# Reading a minibinder's interface with a dienelactone hydrolase domain-containing protein

The target is a dienelactone hydrolase domain-containing protein from Autobranchia, possibly just one domain of it.

Target sequence: MKKFTTMSGEKVTIKSENPKGDLPCIVFDELLAESDKGLVVIQEWWGMNKQIKEEAHDIGKMGNFVTIVPDLYRGKIATDHEEAGHLMSNLDWPGAVKDIRATILHLKSMGCKKVGSLGL

Starting 94-residue minibinder: SPRRKLLKLIADTMSELMDLSKKKKKLSPEELAELIMKAYRKLKKHGVALLIIDFSDDDDDDDDDNEELFIVKGNKVFIIDKNGNITKIIEFKQ

A model of the two together, with the target as the first chain:
């Protein structure tokens, strides 16, 4: 089956130990057959917006990564600095670490053997 | 564009770092932290705020008691175990 959603990625939901529940993610797995490298691309304080998804896609193509963007705010996206600051200040860091670990493990389950994460 | 050049630098730097991390058993945690810090310092000049690397054993089928995350903040590398506890902090001077 040919993959065709290269611009928007594939929506997946993964289990996380974060008490906030399941973690929505966008995966760009175009390079999975050709690479064992996975990269978790962490959202900025705005949330999982169009820009971070496009950047994750581009990074994957440029570096031959399978990339994933975890939606740490679980659907919320800030549209101004006050809202962004509020969402960021309310982020439960221990929970976010659990989310990041869950996304790393998901990349490994897809076949990635070398996994990293970065935040822009 | 300037943004795409930044993304290319990020991609190349992370790819190189991941290749080096495959040699984890040959490097001490301090040596790995140094490589990660060097990569982070290269990238932070261009706006990268956080770098996290998973150095879990990739050959362990069911043995995961050595799963570790390396998190860079400022001039420190924090090593986090699978339970989320900080087990080591390595500080670098710059």
């Amino acid at each position: 089956m040919k993959k065709f959603t290269t611009m928007s990625g594939e929506k997946v939901t993964i289990k996380s130990e974060n008490p906030k529940g399941d973690l929505p993610c966008i995966v760009f797995d175009e390079l999975l057959a050709e690479s064992d490298k996975g990269l978790v691309v962490i959202q900025e304080w705005w949330g999982m917006n169009k820009q971070i998804k496009e950047e994750a896609h581009d990074i994957g193509k440029m570096g031959n990564f399978v990339t994933i963007v975890p939606d740490l705010y679980r659907g919320k996206i800030a549209t101004d600095h006050e809202e962004a600051g509020h969402l960021m200040s309310n982020l439960d860091w221990p929970g976010a670490v659990k989310d990041i670990r869950a996304t790393i493990l998901h990349l490994k389950s897809m076949g990635c053997k070398k996994v990293g994460s970065l935040g822009l | 564009s300037p943004r795409r050049k930044l993304l290319k630098l990020i991609a190349d730097t992370m790819s190189e770092l991941m290749d080096l991390s495959k040699k984890k058993k040959k490097l001490s945690p301090e040596e790995l932290a140094e490589l990660i810090m060097k990569a982070y310092r290269k990238l932070k000049k261009h706006g990268v705020a956080l770098l996290i690397i998973d150095f879990s054993d990739d050959d362990d089928d069911d043995d995961d008691d050595n799963e570790e995350l390396f998190i860079v903040k400022g001039n420190k590398v924090f090593i986090i175990d699978k339970n989320g506890n900080i087990t080591k902090i390595i500080e670098f001077k710059q």

The binder's first helix lies across target Ile59, Met62 and Phe65 and reaches target Lys37 and Lys114. Its first strand pairs with the target backbone at Val115, Ser117 and Gly119.

Every structure and binding effect here is computed, not measured. Each mutant is built on the best design so far, the template, and all swaps are in the binder.

## p.Ile10Val/p.Leu69Lys/p.Ile71Pro

What is the expected effect of these swaps on binding?

Result: They are expected to diminish it.

Helical Val10 settles against target Leu118, but in the second strand Lys69 gives up leucine's contact with target Arg101. Pro71 has no lasting target contact, though its missing backbone NH may unsettle that strand.

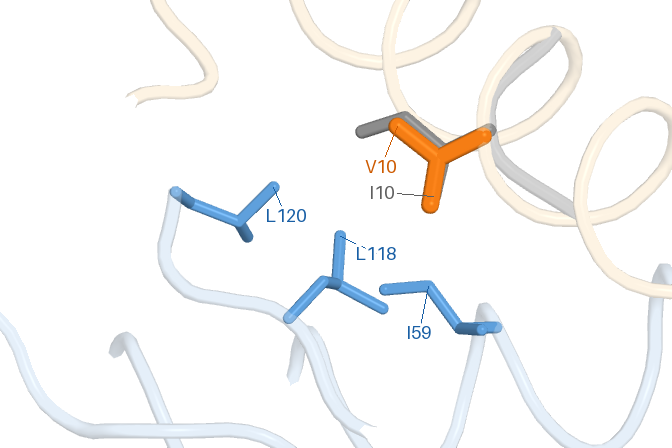
p.Ile10Val beside target Ile59, Leu118 and Leu120, with the old side chain gray, the new orange and target residues blue. The close-ups each come from a single predicted structure, whose polar contacts are dashed; only those that persist from model to model count as bonds in the text.

## p.Ile10Leu/p.Asp19Arg/p.Lys82Phe

What does this mutant do to affinity?

Result: It leaves predicted affinity about the same.

Leu10 rests on target Leu118 and Leu120, and loop residue Phe82 on target Arg101, all previously just grazed. Helical Arg19 forfeits aspartate's salt bridge to target Lys37, so gains and losses may cancel.

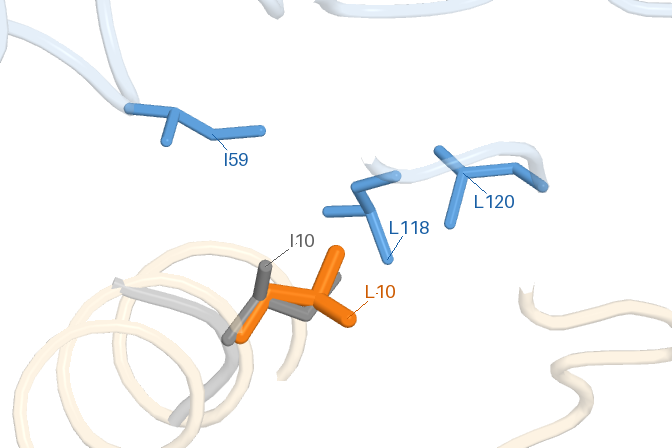
p.Ile10Leu beside target Ile59, Leu118 and Leu120.

## p.Ile10Trp/p.Lys22Glu/p.Ser56Gln

True or false: these swaps favor binding.

Result: False; modelled binding is essentially unaffected.

Bulky Trp10 fits against target Leu118 and Leu120, while helical Glu22 replaces a like-charge pairing with a salt bridge to target Lys114. Loop position 56 still only brushes target Lys108. The contacts do not explain the lack of gain.

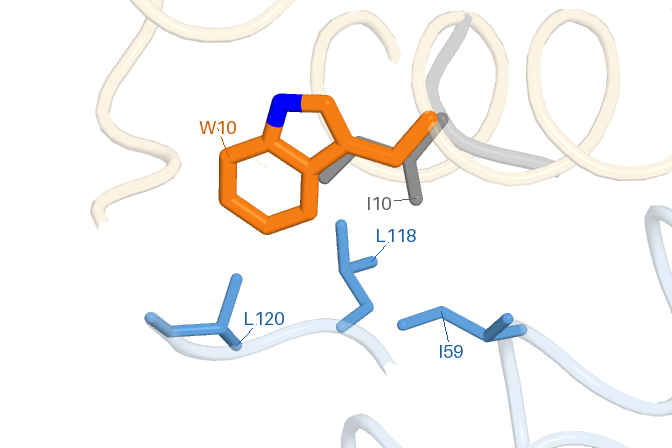
p.Ile10Trp beside target Ile59, Leu118 and Leu120.

## p.Ala49Arg/p.Asp54Met/p.Lys82Tyr

Does this make a better or a worse binder?

Result: Neither; it is predicted to stay comparable.

In the first strand, Arg49 loses the backbone bond to target Gly119, and Met54 trades a salt bridge with target Lys108 for nonpolar contact with target Ile100. Tyr82 hydrogen-bonds to target Glu17. The binder shifts, apparently into an equivalent arrangement.

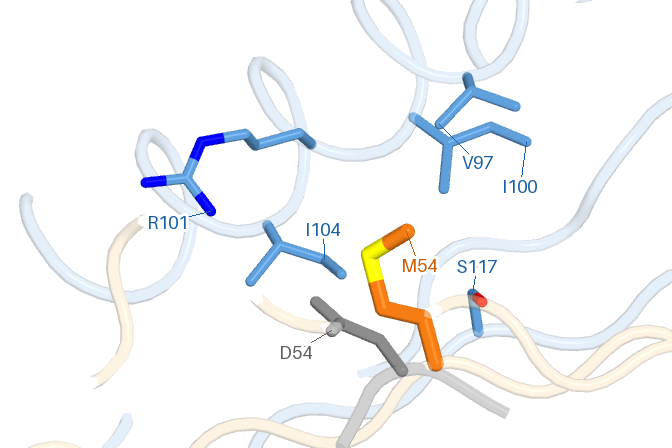
p.Asp54Met near target Ile100, Ile104 and Ser117, with the old binder laid onto the new pose.

## p.Ala49Asp/p.Ile53Phe/p.Asp54Glu

Claim: this mutant outbinds the template. Agree or disagree?

Result: Disagree; it is computed to be about equal.

Asp49 and Glu54 lose their backbone bonds to the target strand, which Phe53, like isoleucine, hardly reaches. New hydrogen bonds from binder Glu67 and Ile80 to target Arg101 may compensate.

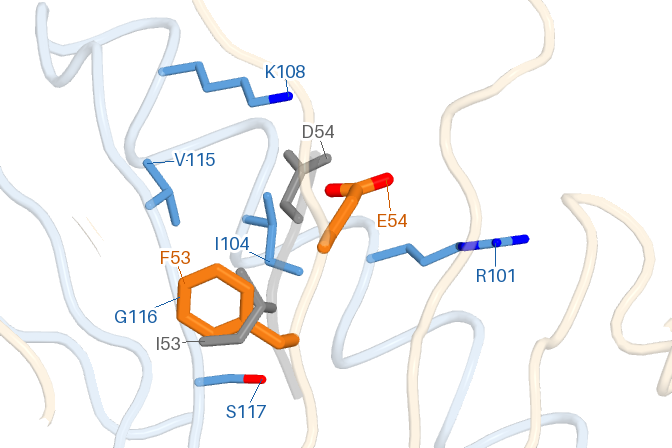
p.Ile53Phe/p.Asp54Glu near target Ile104, Lys108, Val115 and Ser117.

## p.Ser15Phe/p.Met18Tyr/p.Leu51Tyr

What should we expect these swaps to do to binding?

Result: They are expected to diminish it greatly.

On the helix, Phe15 loses serine's hydrogen bond to target Lys37, and Tyr18 abandons methionine's contacts with target Lys37, Leu39 and Phe65. Strand residue Tyr51 stays peripheral. The binder shifts, and its Leu7 and Ala11 leave target Met62, suggesting that the helix's new rings are too bulky.

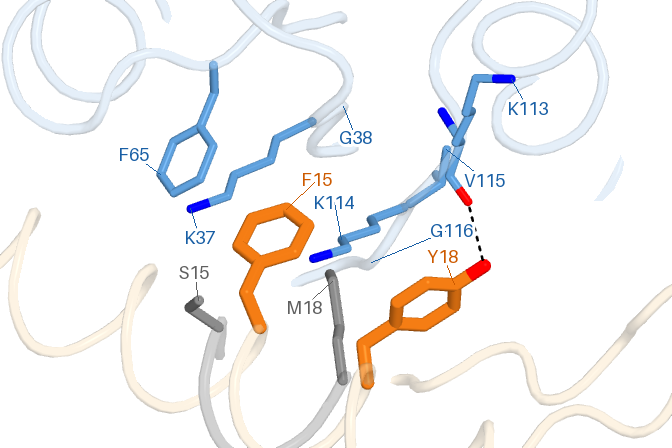
p.Ser15Phe/p.Met18Tyr near target Lys37, Phe65 and Lys114, with the old binder laid onto the new pose.

## p.Ala11Met/p.Leu50Thr

What happens to affinity here?

Result: Predicted affinity falls.

Where Ala11 sits against target Met62, Met11 reaches target Ile59, Gly63 and Phe65, and neighboring helix contacts disappear, perhaps through crowding. Thr50 keeps the backbone bond to target Gly119 but could share the blame.

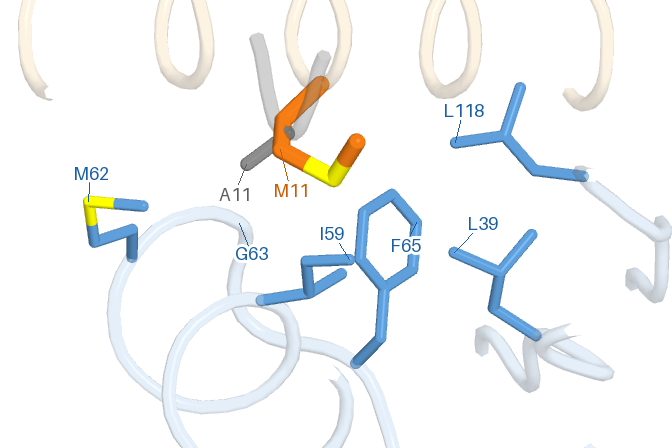
p.Ala11Met among target Ile59, Met62, Gly63 and Phe65.

## p.Asp19Asn/p.Ile80Val/p.Lys82Pro

True or false: this combination favors binding.

Result: False; it is predicted to disfavor it.

Neutral Asn19 loses the salt bridge to target Lys37, although the Arg19 mutant absorbs that loss. Pro82 leans on target Arg101 as third-strand Val80 withdraws. Binder Asp54 also loses its backbone bond to target Val115, so the costs may accumulate.

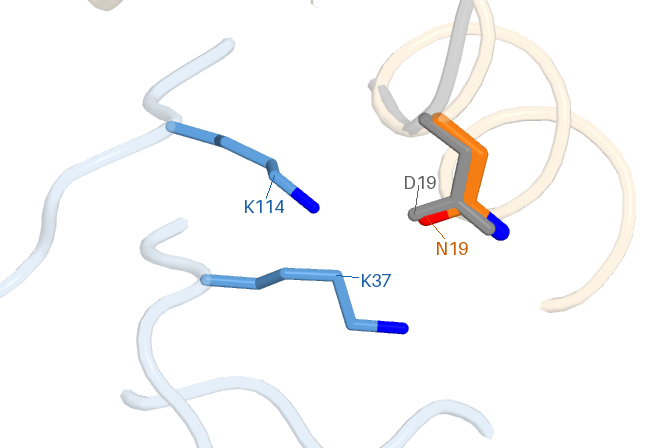
p.Asp19Asn beside target Lys37 and Lys114.

## p.Ala11Pro/p.Ser56Leu/p.Leu69Val

Is this a better or a worse binder?

Result: A worse one, as modelled.

Pro11 retains contact with target Met62 but probably strains the helix. Leu56 gains contact with target Leu105 and Lys108, while the shorter Val69 scarcely reaches target Arg101.

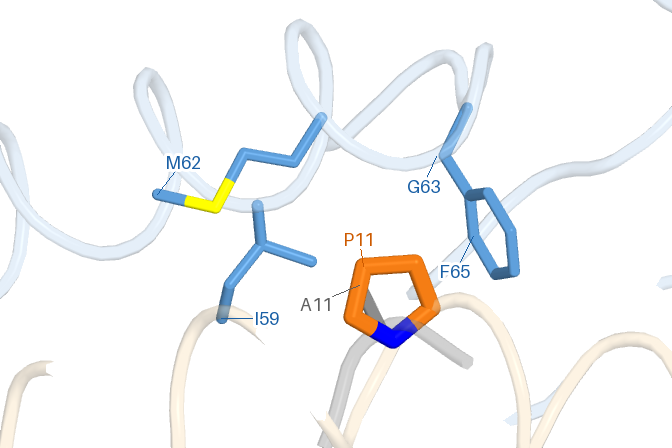
p.Ala11Pro among target Ile59, Met62, Gly63 and Phe65.

## p.Leu50Phe/p.Leu51Ile/p.Ile52Thr

Claim: these swaps improve on the template. Agree or disagree?

Result: Agree; predicted binding is better, and this becomes the template.

Phe50 keeps its backbone bond to target Gly119 and adds packing against target Ile42. Thr52 gives up target Ile100, but its hydroxyl adds hydrogen bonding to target Ser117. Ile51 remains marginal. Together, the swaps seem to reinforce the strand pairing.

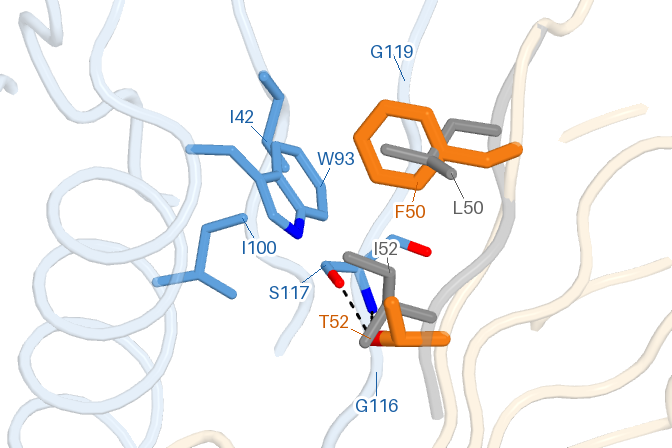
p.Leu50Phe/p.Ile52Thr near target Ile42, Ile100, Ser117 and Gly119.

## p.Asp61Gly/p.Lys82Gln

What effect on binding is expected from these loop swaps?

Result: Essentially none is expected.

Position 61 has no lasting target contact either way, and Gln82, like lysine, only skims target Arg101.

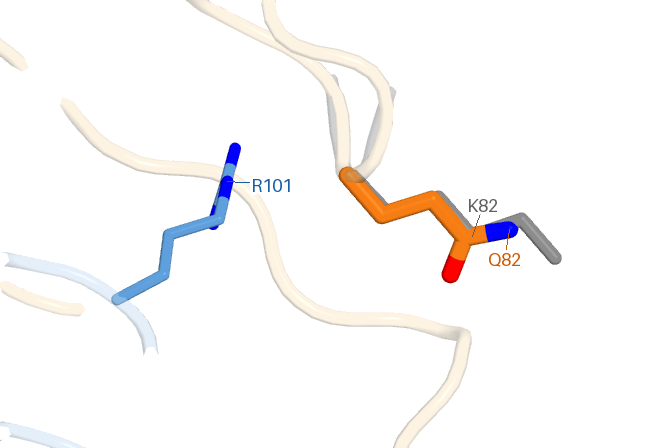
p.Lys82Gln beside target Arg101.

## p.Arg41Lys/p.Ala49Ile/p.Phe50Glu

What do these swaps do to affinity?

Result: They leave computed affinity roughly unchanged.

Glu50 loses the ring's contact with target Ile42, perhaps offset by Ile49 nestling against target Gly119 and Leu120. Both keep their backbone bonds. Position 41, in the second helix, stays off the interface.

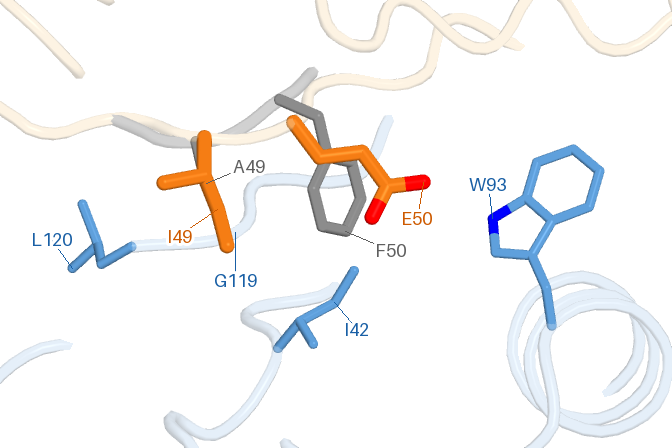
p.Ala49Ile/p.Phe50Glu near target Ile42, Gly119 and Leu120.

## p.Leu7Tyr/p.Ser21Gln/p.Thr52Ile

True or false: this mutant binds better than the template.

Result: False; predicted binding is about the same.

On the first helix, Tyr7 exchanges target Glu55 and Met62 for Asp58, while Gln21 newly reaches target Lys114 and Val115. Ile52 trades the hydroxyl's bonds for contact with target Ile100. These exchanges apparently balance.

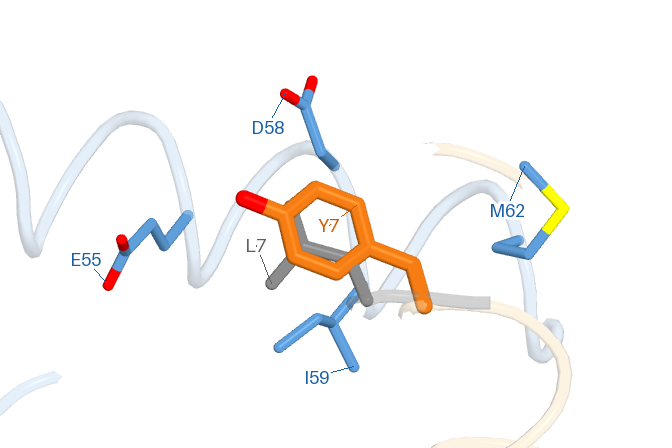
p.Leu7Tyr among target Glu55, Asp58, Ile59 and Met62.

## p.Arg4Glu/p.Leu7Tyr/p.Met18Ile

Do these helix swaps give a better or a worse binder?

Result: A worse binder is predicted.

Glu4 replaces arginine's salt bridge to target Asp58 with a like charge, and branched Ile18 loses target Lys37, Leu39 and Val115. Tyr7 keeps leucine's partners and is tolerated in the previous mutant, making the other swaps likelier causes.

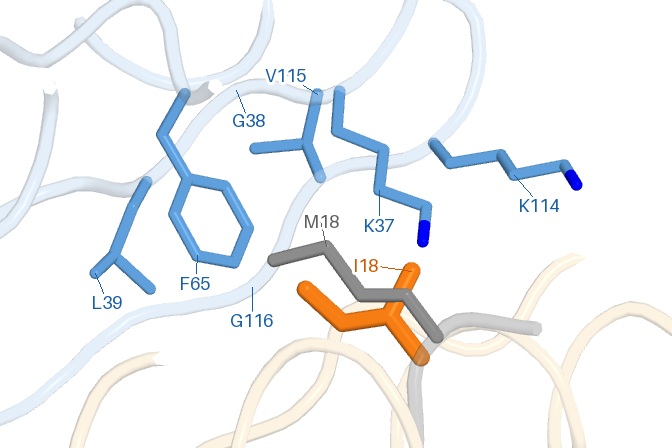
p.Met18Ile among target Lys37, Leu39, Phe65 and Lys114.

## p.Met18Leu/p.Lys22Asp/p.Lys82Gln

Claim: this mutant beats the template. Agree or disagree?

Result: Agree; it is modelled to bind better and becomes the template.

Leu18 keeps methionine's partners except target Leu39. Asp22 offers target Lys114 a salt bridge in place of another positive charge, and Gln82 makes a backbone hydrogen bond with target Arg101. Charge pairing plausibly helps, though the Glu22 mutant shows that it guarantees no gain.

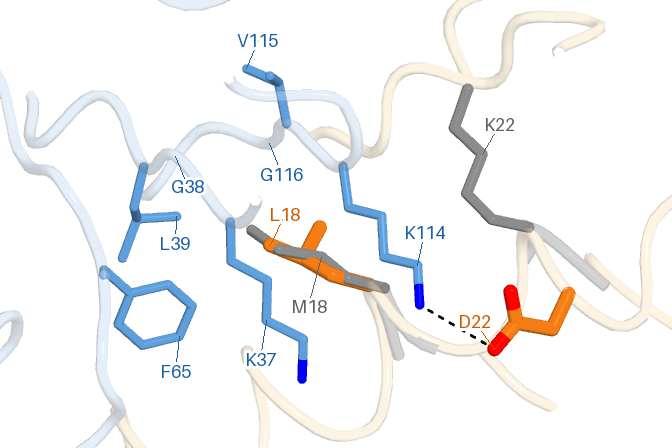
p.Met18Leu/p.Lys22Asp near target Lys37, Phe65, Lys114 and Val115.

## p.Leu7Pro/p.Gly47Leu/p.Gln82Phe

What is this mutant's expected effect on binding?

Result: It is expected to diminish binding sharply.

Pro7 still meets target Ile59 and Met62 but likely distorts the helix, where binder Lys8 loses target Met62 and binder Leu18 loses target Val115. Loop residue Leu47 only grazes target Leu120, and Phe82 replaces the hydrogen bond to target Arg101 with packing.

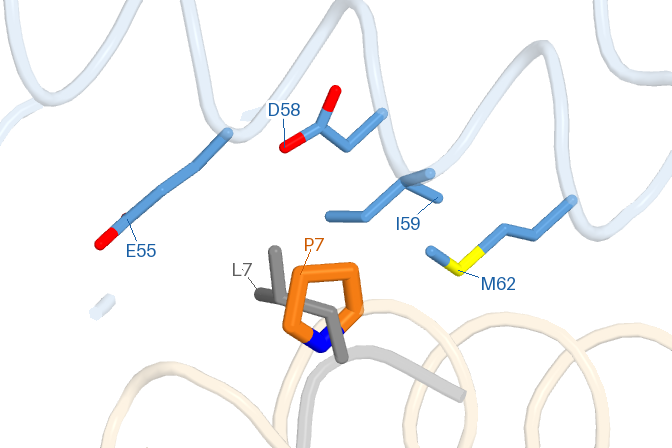
p.Leu7Pro among target Glu55, Asp58, Ile59 and Met62.

## p.Ser21Val/p.Ala39Leu

What does this pair do to affinity?

Result: It raises predicted affinity, and both swaps are kept.

Val21 presses against target Lys114, whose long side chain offers nonpolar surface that serine hardly uses. Binder Met14 also gains target Leu118. Leu39, in the second helix, has no lasting target contact, so any contribution is presumably indirect.

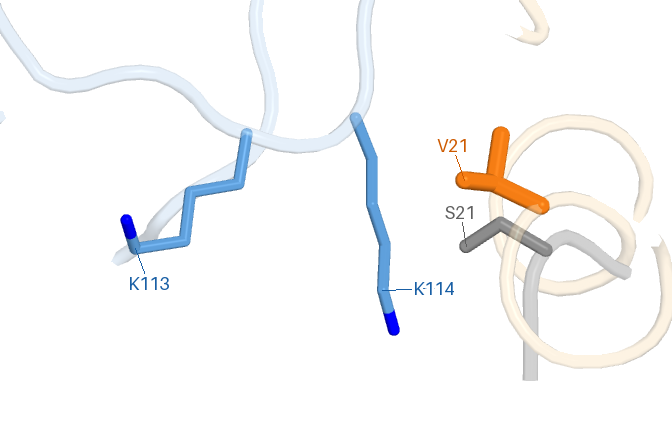
p.Ser21Val beside target Lys113 and Lys114.

## What this target wants

The best design carries p.Met18Leu/p.Ser21Val/p.Lys22Asp/p.Ala39Leu/p.Leu50Phe/p.Leu51Ile/p.Ile52Thr/p.Lys82Gln. It is predicted to bind far better than the start, with a confidently modelled interface.

Final sequence: SPRRKLLKLIADTMSELLDLVDKKKKLSPEELAELIMKLYRKLKKHGVAFITIDFSDDDDDDDDDNEELFIVKGNKVFIIDQNGNITKIIEFKQ

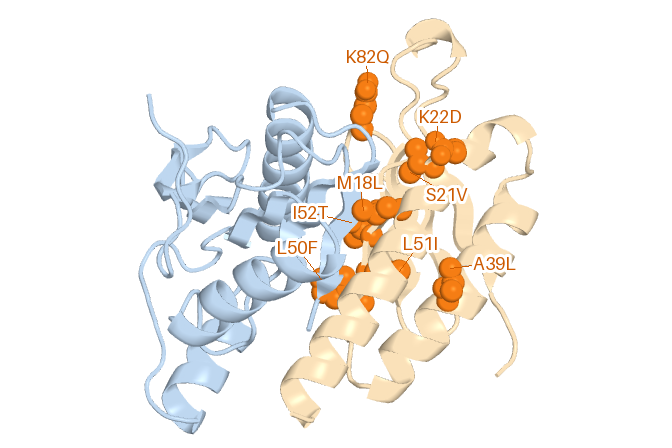
The final complex, with the target pale blue, the binder pale orange and side chains that differ from the start as orange spheres.

Because swaps come in groups, individual preferences are inferences. Along the binder's first helix, the predictions favor nonpolar Leu7 and small Ala11 against target Ile59 and Met62, and small, polar Ser15 by target Lys37. Further along, they favor Leu18 against target Phe65, Val21 against target Lys114, and acidic residues at 19 and 22 facing the target's lysines.

On the binder's first strand, they favor backbone pairing through positions 49, 50, 52 and 54. Aromatic Phe50 meets target Ile42, hydroxyl-bearing Thr52 meets target Ser117, and acidic Asp54 meets target Lys108, though each can be replaced alongside other swaps at little predicted cost.

The predictions disfavor mutants with proline in the binder's first helix or second strand, a larger residue at 11, aromatic rings at both 15 and 18, or Glu4 combined with Ile18.